Side-chain substitutions in a minibinder against Pantoea superoxide dismutase

Target, a Pantoea superoxide dismutase sequence that may cover only one domain: MKFLVLLTPVAGRDPAEFRPYAVAEMQAVWNDYKAGALREIYFSPSPLIVSVIYETSARDELETLVARLPMVEADLLSVQIVEMGPMHSFEVLFAPTAA

Starting 85-residue binder: GDDEVEVVDVTEDDDDDDEKVQKAFKKVRDFLESGDSNRSMTVIIRVKKKGKDSYREMVFRFSLSDDDDNGDFNFDVSLTEKPKN

Backbone model:
């Protein structure tokens, strides 16, 4: 299963609060890459968003890996998870919205 | 002179390469604990798969600055595919 994970700084956090977690975060990113779960990383500077492509066997596995990221665990990054599948036809995009 | 770069070459199947990576990560910890400002450090991990001519680079960048109210620390990560030849 493939997921887009969006990581954004929690509002009101000072950049200096991230510094103590940087080595642990680097280690976790490397470990997830070695395990074959973390596949791609992209950085958007404005707005500041880190986009990560994960591939895992199940959503629960993904949620565990992301929750263990030191900066997520410390409540310095908020998380959005988007499951990705095969592209749907354009008809899905123009279908009437369900009430 | 204040920019430091550490390059680590690893192969995905080689257990000995983890020690090299951990040594680089220790250097990052020492850099971040130094108390110095207006410095940067980059760690580049180059990852080869056996039987492939290409490799991937995972790059971690750290910077410390005194001259920005909200930017006295910055941390970036990138991962890119590179052709060997």
């Amino acid at each position: 299963m493939k997921f887009l994970v969006l990581l954004t700084p929690v509002a009101g956090r000072d950049p200096a609060e991230f510094r103590p977690y940087a080595v642990a975060e680097m280690q976790a990113v490397w470990n997830d890459y070695k395990a074959g779960a973390l596949r791609e990383i992209y950085f958007s500077p404005s707005p500041l968003i880190v986009s990560v492509i994960y591939e895992t066997s199940a959503r629960d596995e993904l949620e565990t890996l992301v929750a263990r990221l030191p900066m997520v665990e410390a409540d310095l990054l908020s998380v959005q998870i988007v499951e990705m599948g095969p592209m749907h036809s354009f008809e899905v995009l123009f279908a009437p919205t369900a009430a | 002179g204040d920019d430091e770069v550490e390059v680590v070459d690893v192969t995905e199947d080689d257990d000995d390469d983890d020690e090299k990576v951990q040594k680089a990560f220790k250097k990052v910890r020492d850099f971040l604990e130094s108390g110095d400002s207006n410095r940067s450090m980059t760690v580049i991990i180059r990852v080869k798969k056996k039987g492939k001519d290409s490799y991937r680079e995972m790059v971690f960048r750290f910077s410390l600055s005194d001259d920005d109210d909200n930017g006295d620390f910055n941390f970036d990560v990138s991962l890119t595919e590179k052709p060997k030849n």

The target site combined a helical face, including Phe18, Arg19, Ala22, Met26, Val29, Trp30 and Tyr33, with a strand running from Arg39 to Phe43. The binder covered it with its first helix and its sheet. All structures and effects described here were computed, and none was confirmed by experiment.

Each mutant was built from the running best and compared with it. Below, target residues are labelled as such, and all others belong to the binder.

1. The first mutant, Leu32His with Phe60Leu and Asp72Glu, was predicted to bind far worse than the starting design. His32 kept a hydrogen bond to target Arg19 and added contact with target Val23, while Glu72 only grazed target Pro15. Leu60 still met target Met26 but no longer reached target Val29, suggesting that the smaller side chain left this hydrophobic patch underfilled.

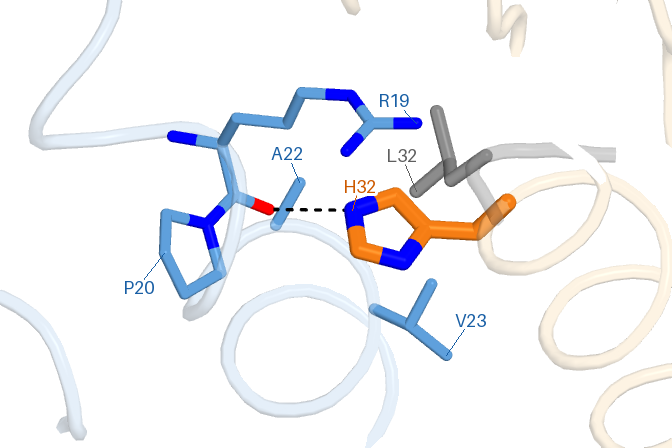
Leu32His near target Arg19 and Val23, with the old side chain in gray, the new one in orange and target residues in blue. These views use one predicted model apiece and draw its polar contacts as dashes; the text counts only contacts that most of the models share.

2. With Asp72Glu and Phe73Met, predicted affinity decreased sharply. Glu72 found no lasting partner. Phe73 had rested against target Phe18, Arg19 and Ala22, and methionine retained only the latter two. Losing the contact between aromatic rings may have contributed.

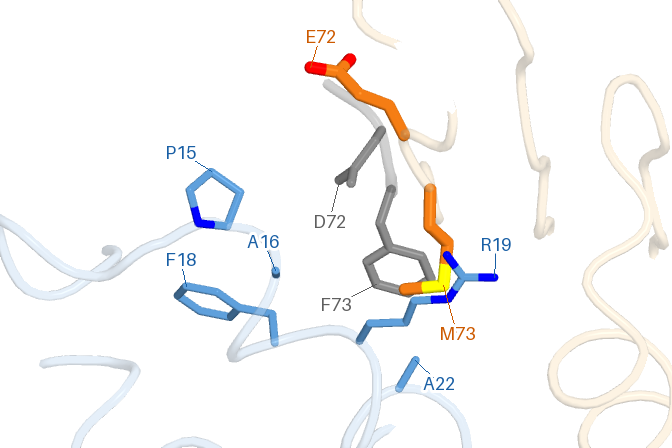
Phe73Met and Asp72Glu beside target Pro15, Phe18, Arg19 and Ala22.

3. Arg46Lys and Asp76Glu left the ranking essentially unchanged. Both preserved charge, and neither residue at position 46 engaged the target. The longer Glu76 lay more fully against target Phe43, without evident benefit, and the starting design remained the running best.

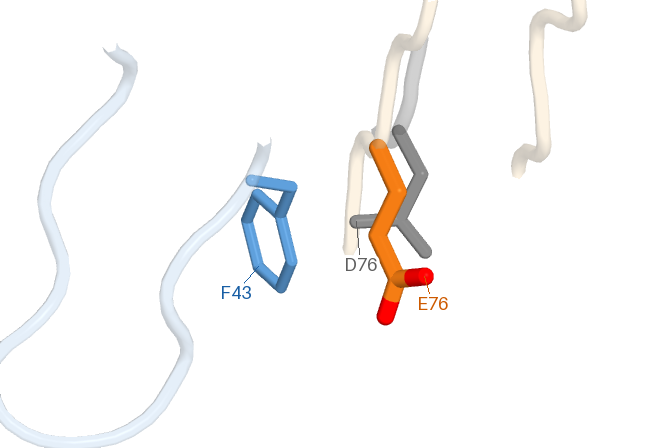
Asp76Glu next to target Phe43.

4. Phe25Met combined with Phe60Leu underperformed badly in silico. In the helix, Phe25 had fitted against target Met26, Gln27 and Trp30, whereas methionine merely brushed the surface and lost the tryptophan. Leu60 in the sheet again fell short of target Val29. Removing both rings probably loosened the hydrophobic centre of the interface.

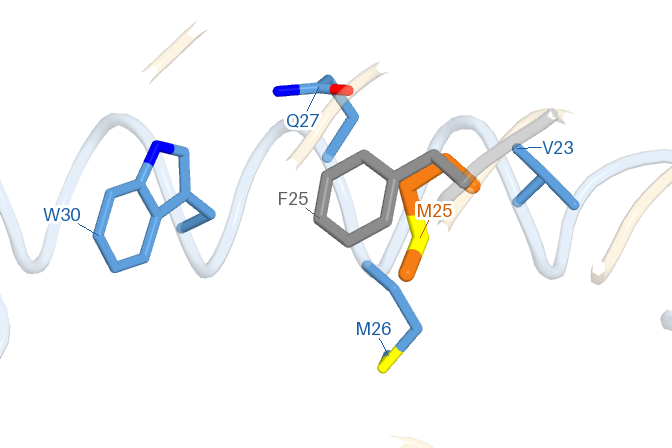
Phe25Met among target Val23, Met26, Gln27 and Trp30.

5. For Arg56Asp with Asp72Gln, the predicted effect was positive. Arg56, on the third strand, had leaned on target Tyr33 and hydrogen-bonded to the backbone of target Arg39. Asp56 stayed against the tyrosine and formed a hydrogen bond with it, putting a negative charge in a region bordered by that arginine. Neutral Gln72 removed a loop charge that had sat near target Asp14. Either change could have eased repulsion, and both were carried forward in the new running best.

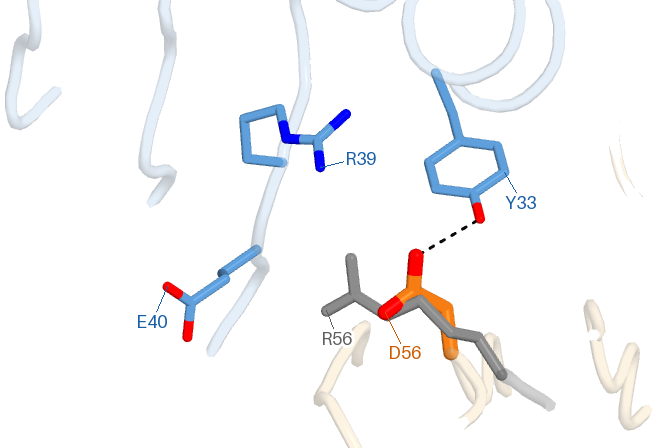
Arg56Asp with target Tyr33, Arg39 and Glu40.

6. The mutant carrying Leu64Ile and Phe73His ranked lower. Ile64, on the third strand, kept only a faint version of leucine's contact with target Arg19. The more polar His73 left target Phe18, Arg19 and Ala22 for target Leu48, and Leu32 lost its hydrogen bond to target Arg19. This end of the interface seemed to have loosened.

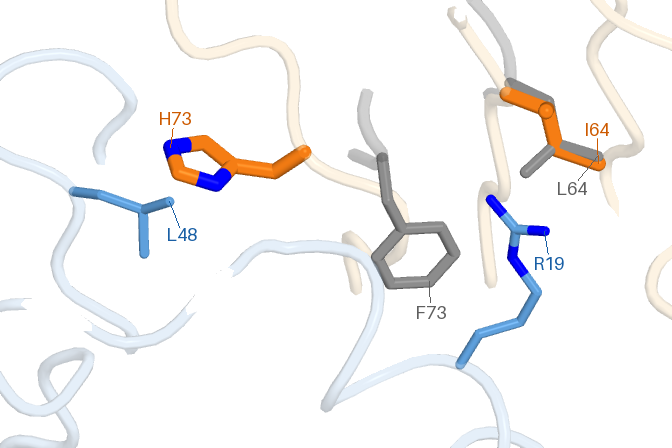
Phe73His and Leu64Ile with target Arg19 and Leu48, the old binder superimposed on the new pose.

7. Val47Met and Asp56Ala brought a large decrease in predicted affinity. Met47, on the second strand, touched target Trp30 and Tyr33 as valine had, but Ala56 could not hydrogen-bond to the tyrosine. Nearby, Asp18 and Phe25 lost their contacts with target Trp30, perhaps because the longer methionine disturbed the fit around that ring.

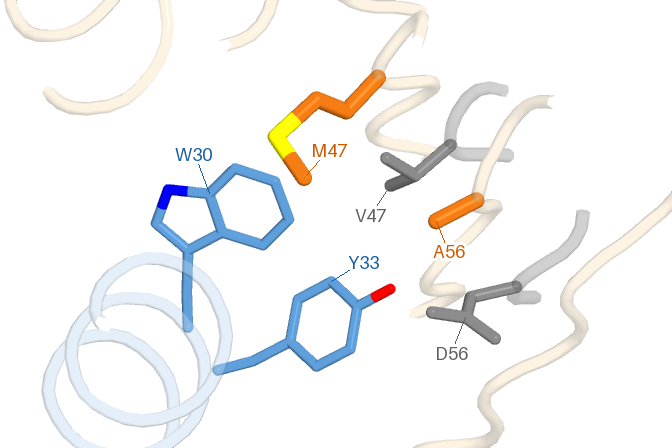
Val47Met and Asp56Ala beside target Trp30 and Tyr33.

8. Pairing Phe73Trp with Ser78Ile gave a strongly negative predicted effect. Trp73 retained target Phe18, Arg19 and Ala22, while Ile78 gave up serine's slight contact with target Ile41. Leu64, Asp76 and Leu79 each lost a partner. The bulkier ring may have fitted less well, though the contacts did not clearly explain so large a drop.

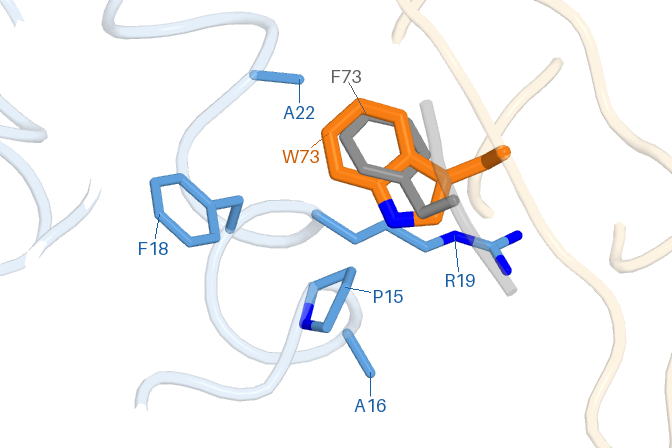
Phe73Trp against target Phe18, Arg19 and Ala22.

9. A mutant with Met58Trp and Leu79Lys ranked far lower. Trp58 kept methionine's contacts with target Val29, Trp30 and Tyr33 and extended to target Leu38 and Ile41. Lys79 gained a salt bridge to target Glu40, but lost leucine's side-chain contact and backbone hydrogen bond with target Ile41. The added contacts apparently did not make up for crowding or for weaker pairing with the target strand.

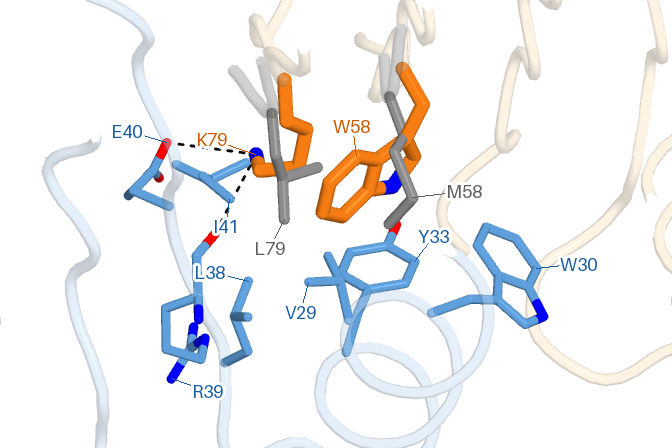
Leu79Lys and Met58Trp amid target Trp30, Tyr33, Glu40 and Ile41.

10. The helix substitutions Val21Gln, Gln22Glu and Arg29Asn decreased predicted affinity. Gln21 stayed against target Trp30 and took over the hydrogen bond to target Gln27, leaving Glu22 without a partner. The shorter Asn29 scarcely reached target Val23, and Asp18 lost its hydrogen bond to target Trp30. Moving the glutamine thus seemed insufficient to offset the other losses.

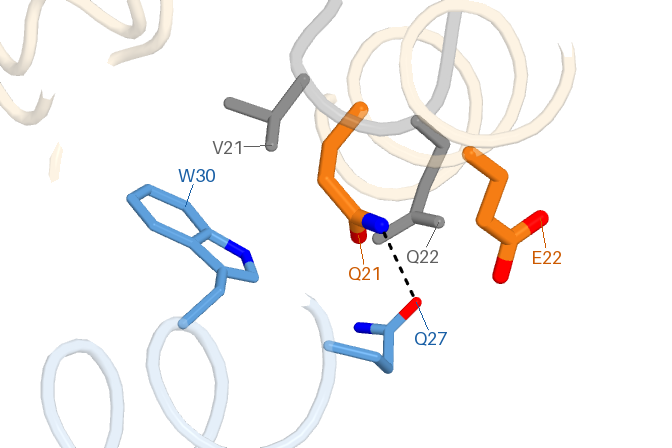
Val21Gln and Gln22Glu near target Gln27 and Trp30.

11. Lys49Leu together with Met58Lys was predicted to bind worse. Leu49 removed a positive loop charge near target Arg39, but Lys58 introduced another there. Although it hydrogen-bonded to that arginine's backbone, Lys58 abandoned target Val29 and Trp30, and Asp56 lost target Tyr33. A charged side chain appeared ill suited to methionine's hydrophobic niche.

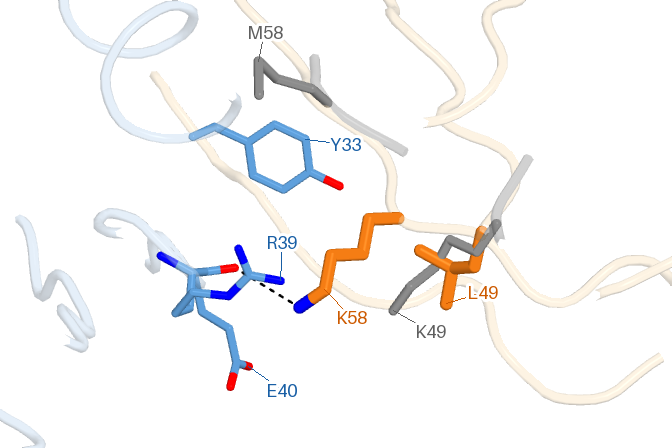
Met58Lys and Lys49Leu by target Tyr33, Arg39 and Glu40, with the old binder overlaid on the new pose.

12. The combination of Met58Glu, Phe73Leu and Ser78Ile underperformed by a wide margin in silico. Glu58 made no persistent target contact, and Asp56 again parted from target Tyr33. Leu73 only skimmed the patch that phenylalanine had covered, while Ile78 remained marginal. Hydrophobic contact was lost at two separate places, a likely reason for the decline.

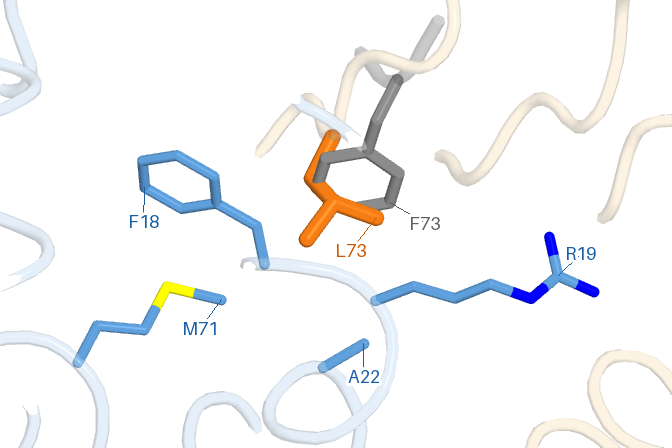
Phe73Leu facing target Phe18, Arg19, Ala22 and Met71, with the old binder superimposed on the new pose.

13. With Asp56Trp, Phe73Met and Leu79Trp, the mutant was predicted to bind much worse. Trp56 lost target Tyr33 altogether, and Met73 again missed target Phe18. Trp79 preserved the backbone hydrogen bond to target Ile41 and reached target Tyr42, but Thr80 lost its own contact with that tyrosine. Extra bulk did not appear to compensate for the missing interactions.

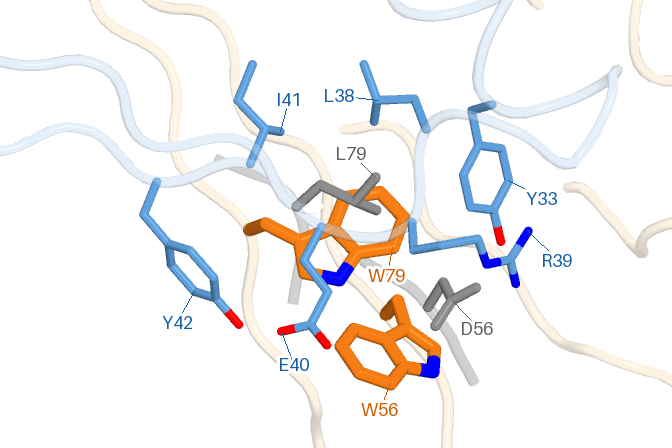
Leu79Trp and Asp56Trp around target Tyr33 and the stretch from Leu38 to Tyr42.

14. Met58Asn plus Leu79His had a large negative predicted effect. The short, polar Asn58 kept target Tyr33 but lost target Val29 and Trp30. His79 maintained the backbone hydrogen bond to target Ile41, yet its side chain met only target Glu40. Strand pairing alone was apparently not enough without the surrounding hydrophobic contacts.

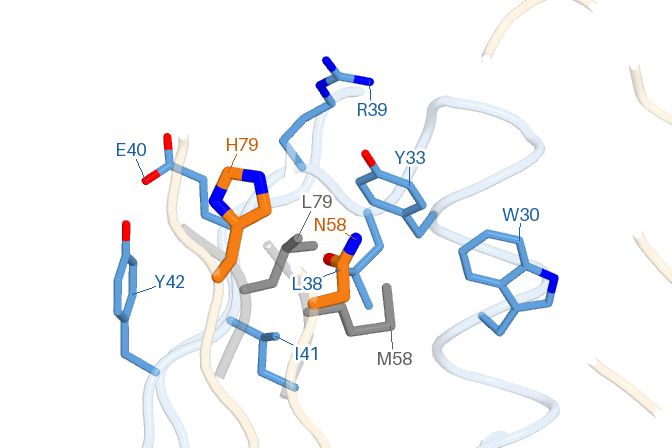
Leu79His and Met58Asn near target Trp30, Tyr33, Glu40 and Ile41.

15. Phe62Leu, Asn70Lys and Thr80Val together outperformed the running best in silico. Leu62 lost phenylalanine's contact with target Met26 and only grazed target Ala22, but Phe75 now met both, possibly using the vacated space. Val80 stayed against target Tyr42, replacing threonine's hydroxyl with a methyl group that may suit the ring better. Loop position 70 remained away from the target. No substitution could be credited alone, and all three were carried forward.

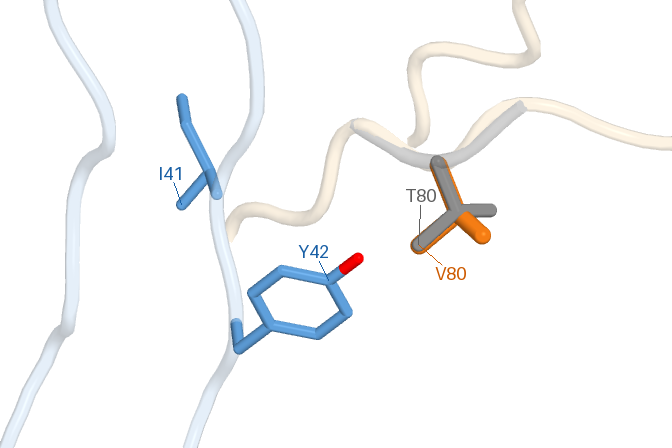
Thr80Val beside target Ile41 and Tyr42.

16. Lys26Ala, Asp76Ala and Val77Arg made the mutant rank far lower. Position 26 had no regular target contact before or after. Ala76 lost target Phe43, and Arg77 exchanged valine's hydrophobic contact with target Ile41 for a position near the positive target Arg39. The binder shifted on the target, plausibly in response to repulsion and the weakened strand contacts.

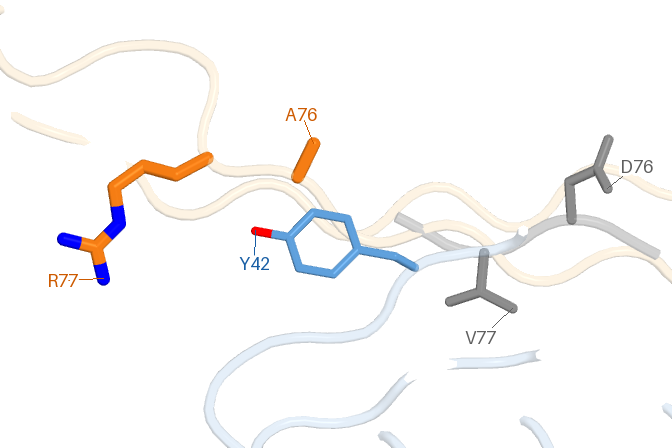
Val77Arg and Asp76Ala near target Tyr42, with the old binder overlaid on the new pose.

The best design overall was mutant 15, which carried Arg56Asp, Phe62Leu, Asn70Lys, Asp72Gln and Thr80Val and ranked higher than the start. In its confidently predicted interface, Asp56 also formed a salt bridge with target Arg39.

Final binder: GDDEVEVVDVTEDDDDDDEKVQKAFKKVRDFLESGDSNRSMTVIIRVKKKGKDSYDEMVFRLSLSDDDDKGQFNFDVSLVEKPKN

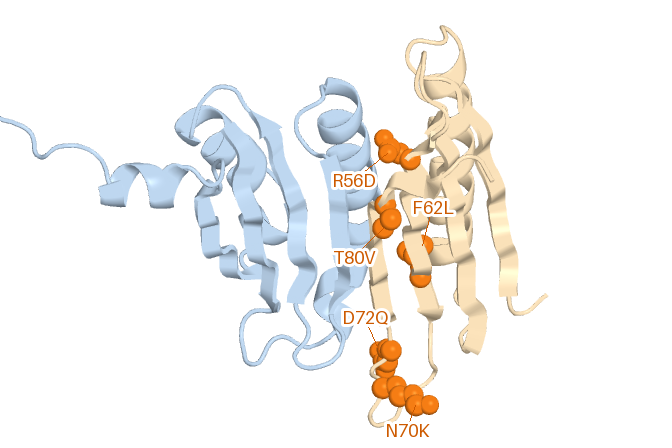
The final complex, with the target in pale blue, the binder in pale orange and side chains that differ from the start as orange spheres.

Because substitutions were always made in groups, preferences at single positions remained inferences. The predictions favored a hydrophobic centre, with Phe25, Val47, Met58 and Phe60 covering target Met26, Val29, Trp30 and Tyr33. They also favored Phe73 against target Phe18, Arg19 and Ala22, with Phe75 alongside. Along the target strand, they favored medium-sized hydrophobic side chains in Val77, Leu79 and Val80, together with the backbone hydrogen bond from Leu79 to target Ile41.

At the rim, the predictions favored a short acidic residue at 56, near target Tyr33 and Arg39, and a neutral one at 72. They disfavored new positive charge near target Arg39, polar or charged residues at 58 and 79, tryptophan at 56, 58, 73 or 79, and loss of the phenylalanines at 25, 60 or 73.